A binder for this site on a Corynebacterium helix-turn-helix transcriptional regulator has to cover leucine, methionine and tryptophan side chains that lie among lysines, arginines and aspartates. The chemical problem is to bury the greasy surface while leaving each charge with water or a partner. Everything said here about structure and binding comes from computed models rather than measurements.

Target sequence: MNEPAVVVRGRENDPLALLKSNEASRKLLKAVADKWVILILLTLDQEPKRYSEILNSVEGISQKVLSQRLTMLTDSGMMTRTSYPETPPRVVYTLTDLGRSAVPAAETMALWVHDNVATVMAARS

Starting binder, a 64-residue minibinder: SILAKMSDEELEEYIQYRWAALLLESLYNYHKKNGNIYSPETMESIKGLIELAKEEVKELEEAQ

The binder's first helix forms most of the interface, with Trp19 set among target Val37, Ile38, Leu41 and Met109. Its second helix touches target Leu19 and Leu29. Each variant is made from, and compared with, the parent sequence, meaning the best binder so far.

Mutating glutamine 16 to lysine is predicted to impair binding. In the first helix, the glutamine rests against target Ala33, whereas the lysine lies against target Lys30 and Asp34. It forms no salt bridge with the aspartate, and placing one positive charge beside another may account for the loss. The parent sequence stays.

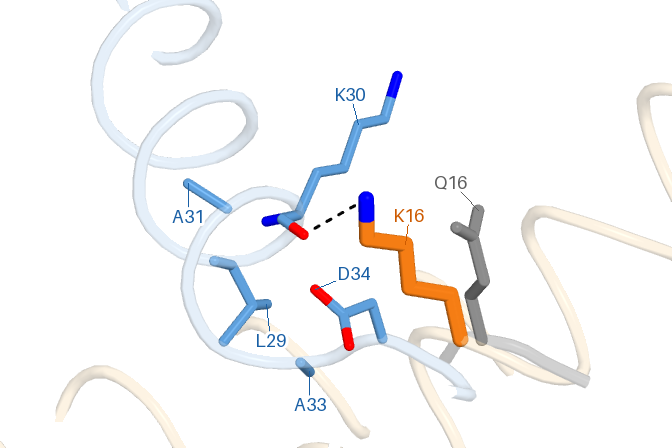
Glutamine 16 to lysine near target Lys30, Ala33 and Asp34, with the old side chain gray, the new one orange and target residues blue. Throughout, dashed lines are the polar contacts of just the one model drawn; the text counts only contacts that most of the models share.

Arginine 18 to tryptophan, glutamate 51 to aspartate and leucine 52 to lysine together are predicted to impair binding severely, and the model cannot place this binder reliably. In the parent sequence, Arg18 lies on target Met109 and Trp112, Leu52 covers target Leu29, and Glu51 has no lasting contact. A bulky ring at 18 or a charge against the target leucine could each be responsible. The variant is dropped.

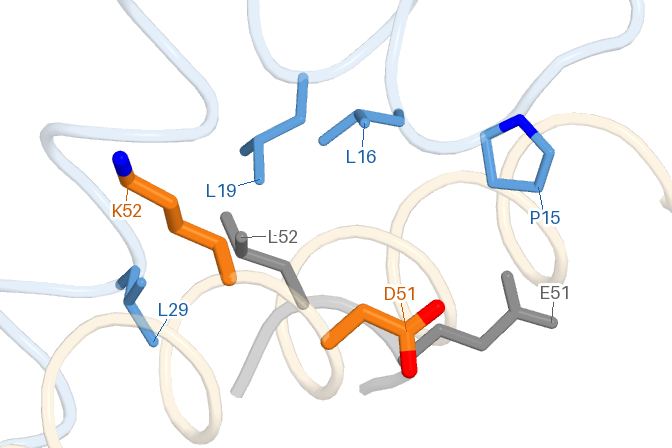
Leucine 52 to lysine and glutamate 51 to aspartate, with target Pro15, Leu16, Leu19 and Leu29.

With isoleucine 37 to phenylalanine, serine 45 to asparagine and leucine 49 to glutamine, predicted binding is essentially unchanged. In the loop between the helices, Phe37 settles onto target Leu98, which the isoleucine only grazes. In the second helix, Asn45 remains peripheral and Gln49 loosens the leucine's packing against target Leu19 and Leu29. A gain and a loss may be cancelling, and the parent sequence is retained.

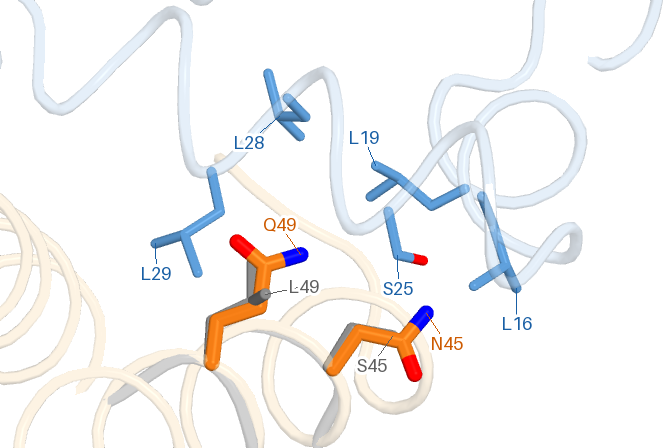
Leucine 49 to glutamine and serine 45 to asparagine near target Leu16, Leu19 and Leu29, with the old binder overlaid on the new pose.

Serine 45 to alanine, on its own, is predicted to improve binding. The serine just brushes target Leu19 and the alanine makes no persistent contact, so the contacts do not explain the gain. Alanine favors helices more than serine does and may steady the second helix. This variant becomes the parent sequence.

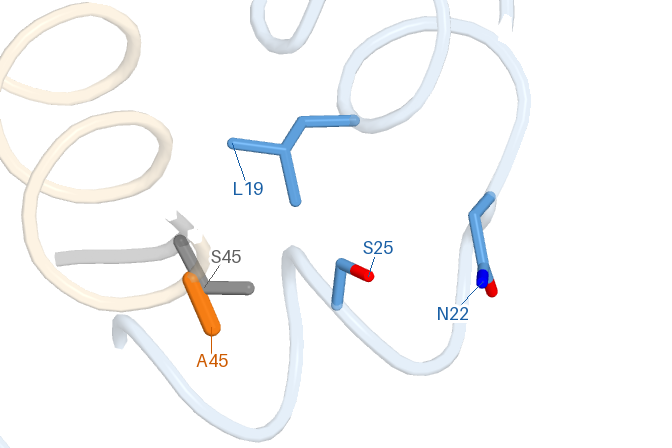
Serine 45 to alanine, with target Leu19, Asn22 and Ser25.

Combining glutamine 16 to lysine, arginine 18 to methionine and isoleucine 37 to proline is predicted to impair binding greatly. Lys16 keeps the glutamine's contact with target Ala33, Met18 keeps the arginine's with target Met109 and Trp112, and Pro37 loses a faint touch on target Leu98. These small shifts hardly explain the drop. The lysine is a suspect, given its result alone, but this variant cannot assign blame and is discarded.

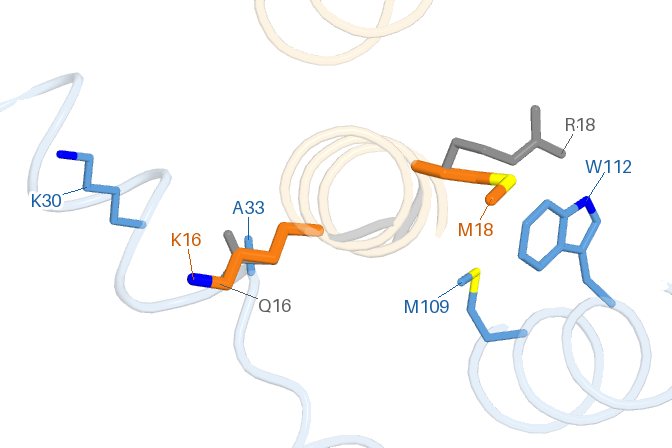
Arginine 18 to methionine and glutamine 16 to lysine, with target Lys30, Ala33, Met109 and Trp112.

A variant carrying serine 7 to aspartate, arginine 18 to phenylalanine and serine 26 to isoleucine is predicted to impair binding sharply, and no dependable complex emerges. In the parent sequence, Ser7 skims target Arg124 and Ser26 sits close to target Ala102 and Ala105. Isoleucine may be too large for that gap, or a rigid ring at 18 may fit poorly against target Trp112. None of the three is kept.

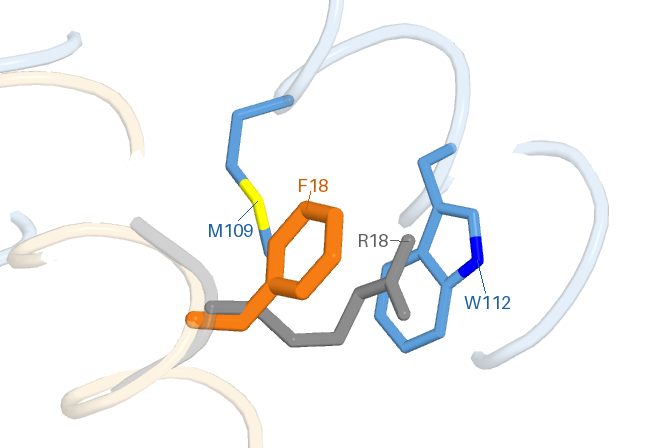
Arginine 18 to phenylalanine beside target Met109 and Trp112, with the variant overlaid on the earlier design's pose.

Leucine 23 to lysine, leucine 52 to isoleucine and alanine 53 to threonine are jointly predicted to impair binding badly, leaving the binder's position uncertain. The original Leu23 contacts target Val32, while Leu52 and Ala53 meet target Leu29. Lysine would bring a charge into nonpolar surroundings, and the two beta-branched replacements may also weaken the second helix. The parent sequence stands.

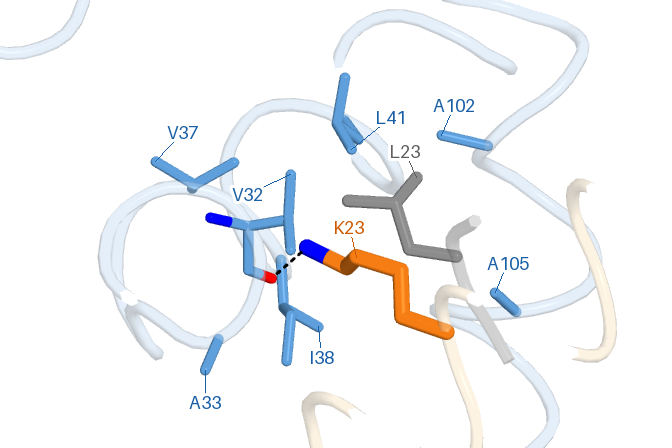
Leucine 23 to lysine among target Val32, Ala33, Val37, Ile38 and Leu41.

Isoleucine 15 to phenylalanine, arginine 18 to methionine and leucine 52 to phenylalanine are together predicted to improve binding. Ile15 touches target Met109 and Val117, whereas Phe15 keeps Met109 and reaches Lys35, Ile38, Trp112 and Val113. Met18 covers target Met109 and Trp112 as the arginine does, but without a charge. Phe52 holds target Leu29 and spreads along that helix to Asn22, Ser25 and Arg26. Broader nonpolar coverage is a plausible cause, though no single mutation can take the credit. All three enter the parent sequence.

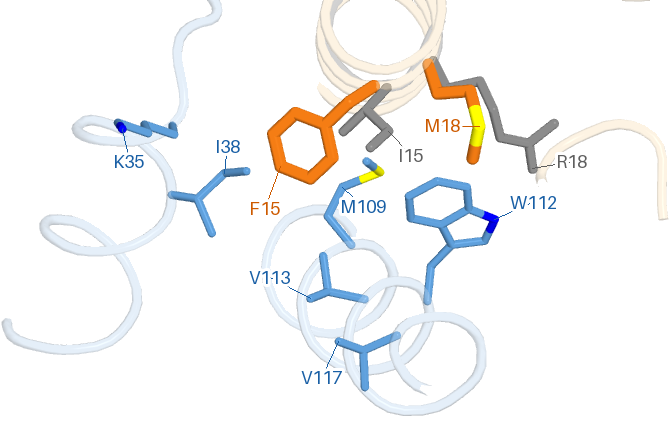
Isoleucine 15 to phenylalanine and arginine 18 to methionine, with target Ile38, Met109, Trp112 and Val113.

Changing asparagine 36 to glycine along with isoleucine 37 to proline is predicted to improve binding. Neither residue at 36 holds a contact, but Pro37 lies against target Leu98 more fully than the isoleucine. Binder Tyr38 now meets Leu98 too and hydrogen-bonds to the backbone of target Ser76, while binder Tyr17 gains target Arg26. The glycine and proline may shape the loop to present Tyr38, and both are carried forward. Met18 and Pro37 also occur in the earlier impaired variant with Lys16, so their effects seem to depend on the accompanying sequence.

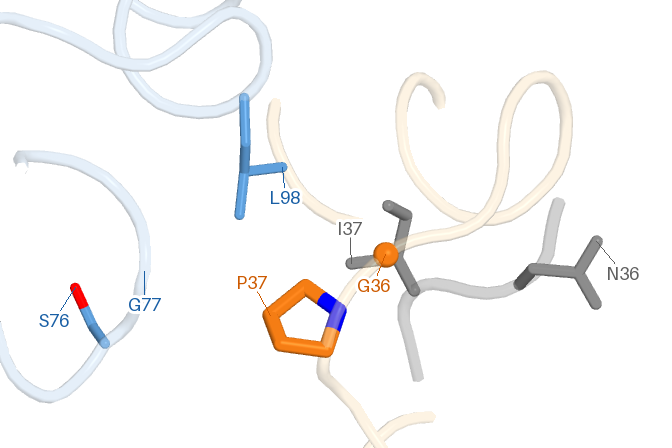
Isoleucine 37 to proline and asparagine 36 to glycine, with target Ser76, Gly77 and Leu98.

Tyrosine 30 to aspartate is predicted to impair binding drastically, with no trustworthy placement on the target. Late in the first helix, the tyrosine lies across target Asp97, Leu98 and Ser101. Aspartate removes that ring and would set a negative charge near Asp97, and either effect could explain the loss. Tyr30 stays.

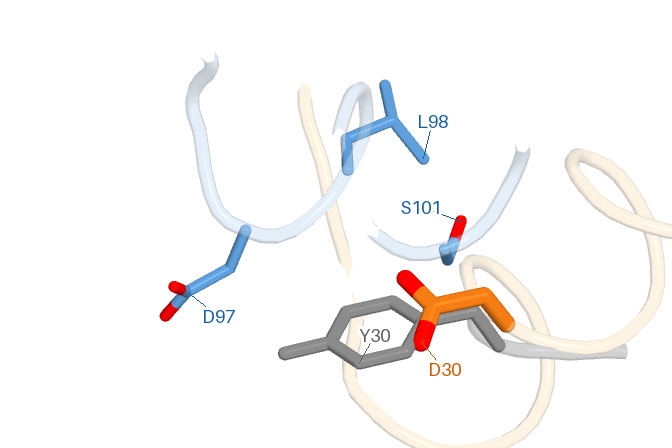
Tyrosine 30 to aspartate, with target Asp97, Leu98 and Ser101.

The single mutation leucine 27 to lysine is predicted to impair binding heavily. Leucine contacts target Met78 and Leu98, but lysine retains only Met78. The loop also lets go, as binder Pro37 leaves target Leu98 and binder Tyr38 loses its hydrogen bond to target Ser76. A charge here apparently unsettles a hydrophobic cluster shared by helix and loop, so the leucine is kept.

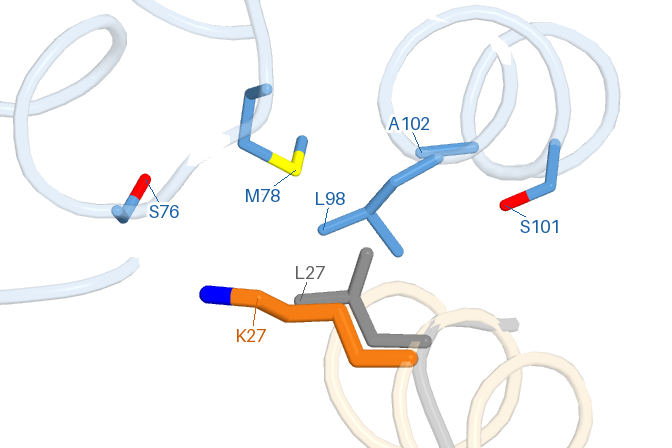
Leucine 27 to lysine, with target Ser76, Met78 and Leu98.

Pairing leucine 11 to aspartate with leucine 23 to methionine is predicted to impair binding steeply, and the complex is no longer well defined. In the parent sequence, Leu11 rests on target Val120 and Leu23 on target Ala33 and Met78. Replacing a leucine with a carboxylate is the harsher chemical change, although the methionine cannot be cleared. Both leucines remain.

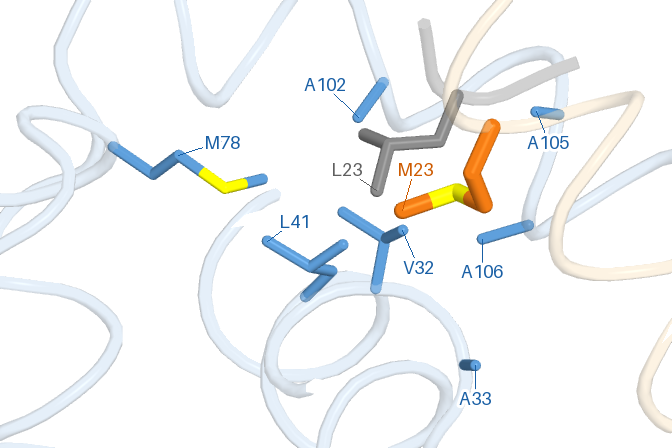
Leucine 23 to methionine, with target Val32, Ala33, Leu41 and Met78.

Leucine 3 to tyrosine, leucine 22 to alanine and leucine 27 to glutamate, made together, are predicted to impair binding profoundly and yield no convincing arrangement. The original leucines contact target Trp112 and Asn116 from position 3, Thr108 and Met109 from 22, and Met78 and Leu98 from 27. A charge at 27 may hurt as the lysine does, but the other mutations could contribute. The variant is set aside.

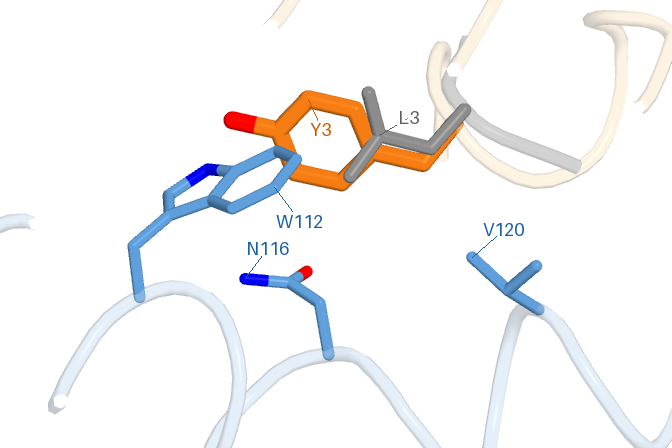
Leucine 3 to tyrosine near target Trp112, Asn116 and Val120, with the variant overlaid on the earlier design's pose.

The set of methionine 18 to phenylalanine, leucine 23 to isoleucine and leucine 27 to alanine is predicted to impair binding severely, and its docking is unresolved. All three are nonpolar, so size and shape are the likely issues. Alanine probably falls short of target Met78 and Leu98, isoleucine branches differently beside target Ala33, and phenylalanine is less adaptable than methionine against target Trp112. The parent sequence is unchanged.

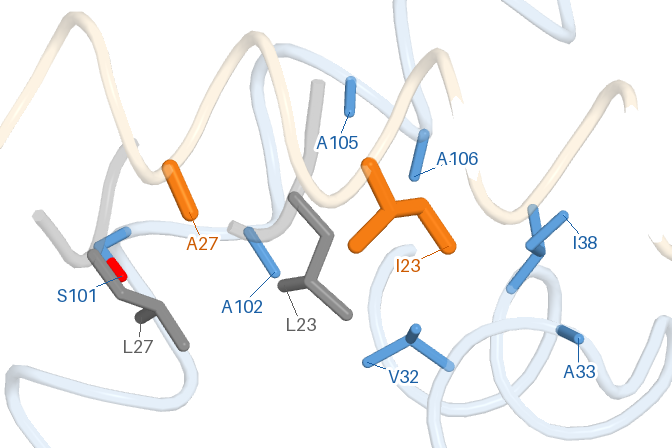
Leucine 23 to isoleucine and leucine 27 to alanine, with target Val32, Ala33, Ala102 and Ala105.

Glutamine 16 to glutamate plus tyrosine 38 to asparagine is predicted to impair binding markedly. Glu16 only grazes target Lys30, which the glutamine lies against, and no salt bridge appears despite the opposite charges. Asn38 loses both the tyrosine's hydrogen bond to target Ser76 and its contact with Leu98, and binder Pro37 comes away as well. The detached loop is a plausible cause, though not an isolated one. Neither mutation is adopted.

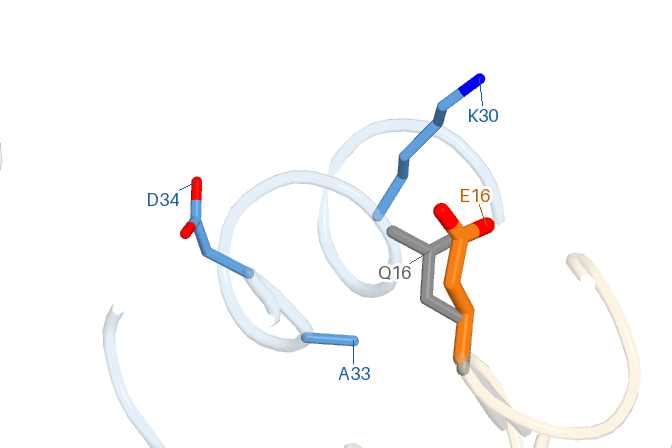
Glutamine 16 to glutamate, with target Lys30, Ala33 and Asp34.

Made alone, leucine 22 to alanine is predicted to impair binding greatly. The leucine reaches from the middle of the first helix to target Thr108 and Met109, while alanine manages only a light touch on target Ala105. Distant contacts fade too, including binder Leu11 with target Val120, which suggests that Leu22 helps seat the whole helix. It stays in place.

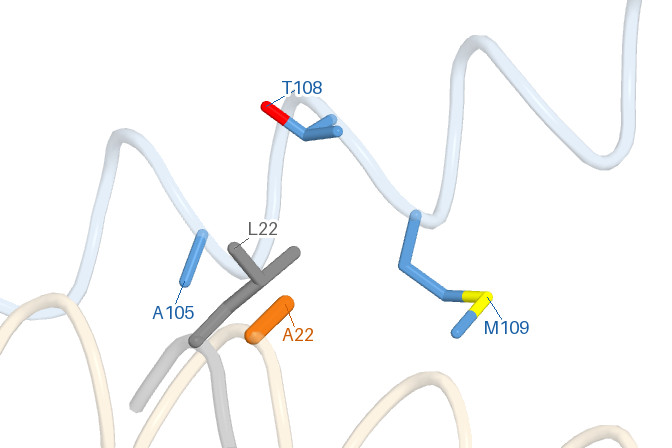
Leucine 22 to alanine, with target Ala105, Thr108 and Met109.

Introducing glutamine 16 to phenylalanine, methionine 18 to tryptophan and glutamate 41 to leucine is predicted to impair binding sharply, with no credible complex. In the parent sequence, Gln16 meets target Lys30, Met18 target Met109 and Trp112, and Glu41 target Pro15. The new rings may crowd these surfaces. Every variant with an aromatic residue at 18 fares this way, though each carries other mutations. This one is not retained.

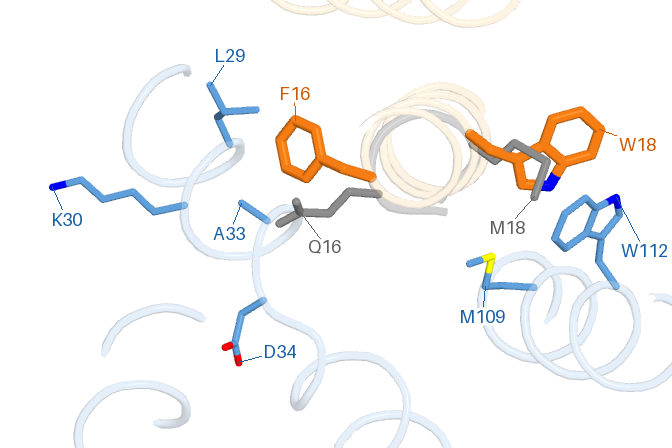
Methionine 18 to tryptophan and glutamine 16 to phenylalanine, with target Lys30, Asp34, Met109 and Trp112.

The best design overall carries Phe15, Met18, Gly36, Pro37, Ala45 and Phe52. It is predicted to bind far better than the starting binder, and its interface is modelled with confidence.

Final sequence: SILAKMSDEELEEYFQYMWAALLLESLYNYHKKNGGPYSPETMEAIKGLIEFAKEEVKELEEAQ

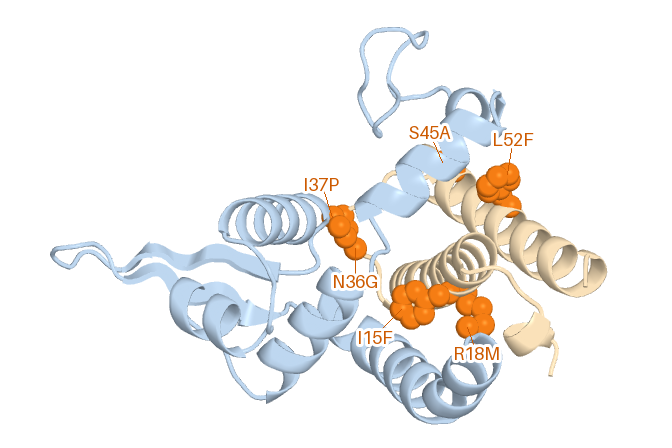
The final complex, with the target pale blue, the binder pale orange and the side chains that differ from the start as orange spheres.

For this target, the predictions favor a helix with a continuous, closely fitted nonpolar face. Single mutations give the firmest evidence, supporting binder Leu22 against target Thr108 and Met109, Leu27 against target Met78 and Leu98, and Tyr30 across target Asp97, Leu98 and Ser101. They also favor neutral glutamine over lysine at 16 and alanine over serine at 45. Binder Trp19 occupies the central pocket and hydrogen-bonds to the backbone of target Asp34, but is never varied.

Grouped mutations support phenylalanines at binder positions 15 and 52, flexible methionine at 18, leucine at 23, and a Gly36-Pro37-Tyr38 loop beside target Ser76 and Leu98. The modelled salt bridges lie at the edges, joining binder Asp8 to target Arg124 and binder Glu56 to target Arg26. The predictions argue against putting charges on the nonpolar face, shortening its leucines and, less certainly, placing an aromatic ring at 18.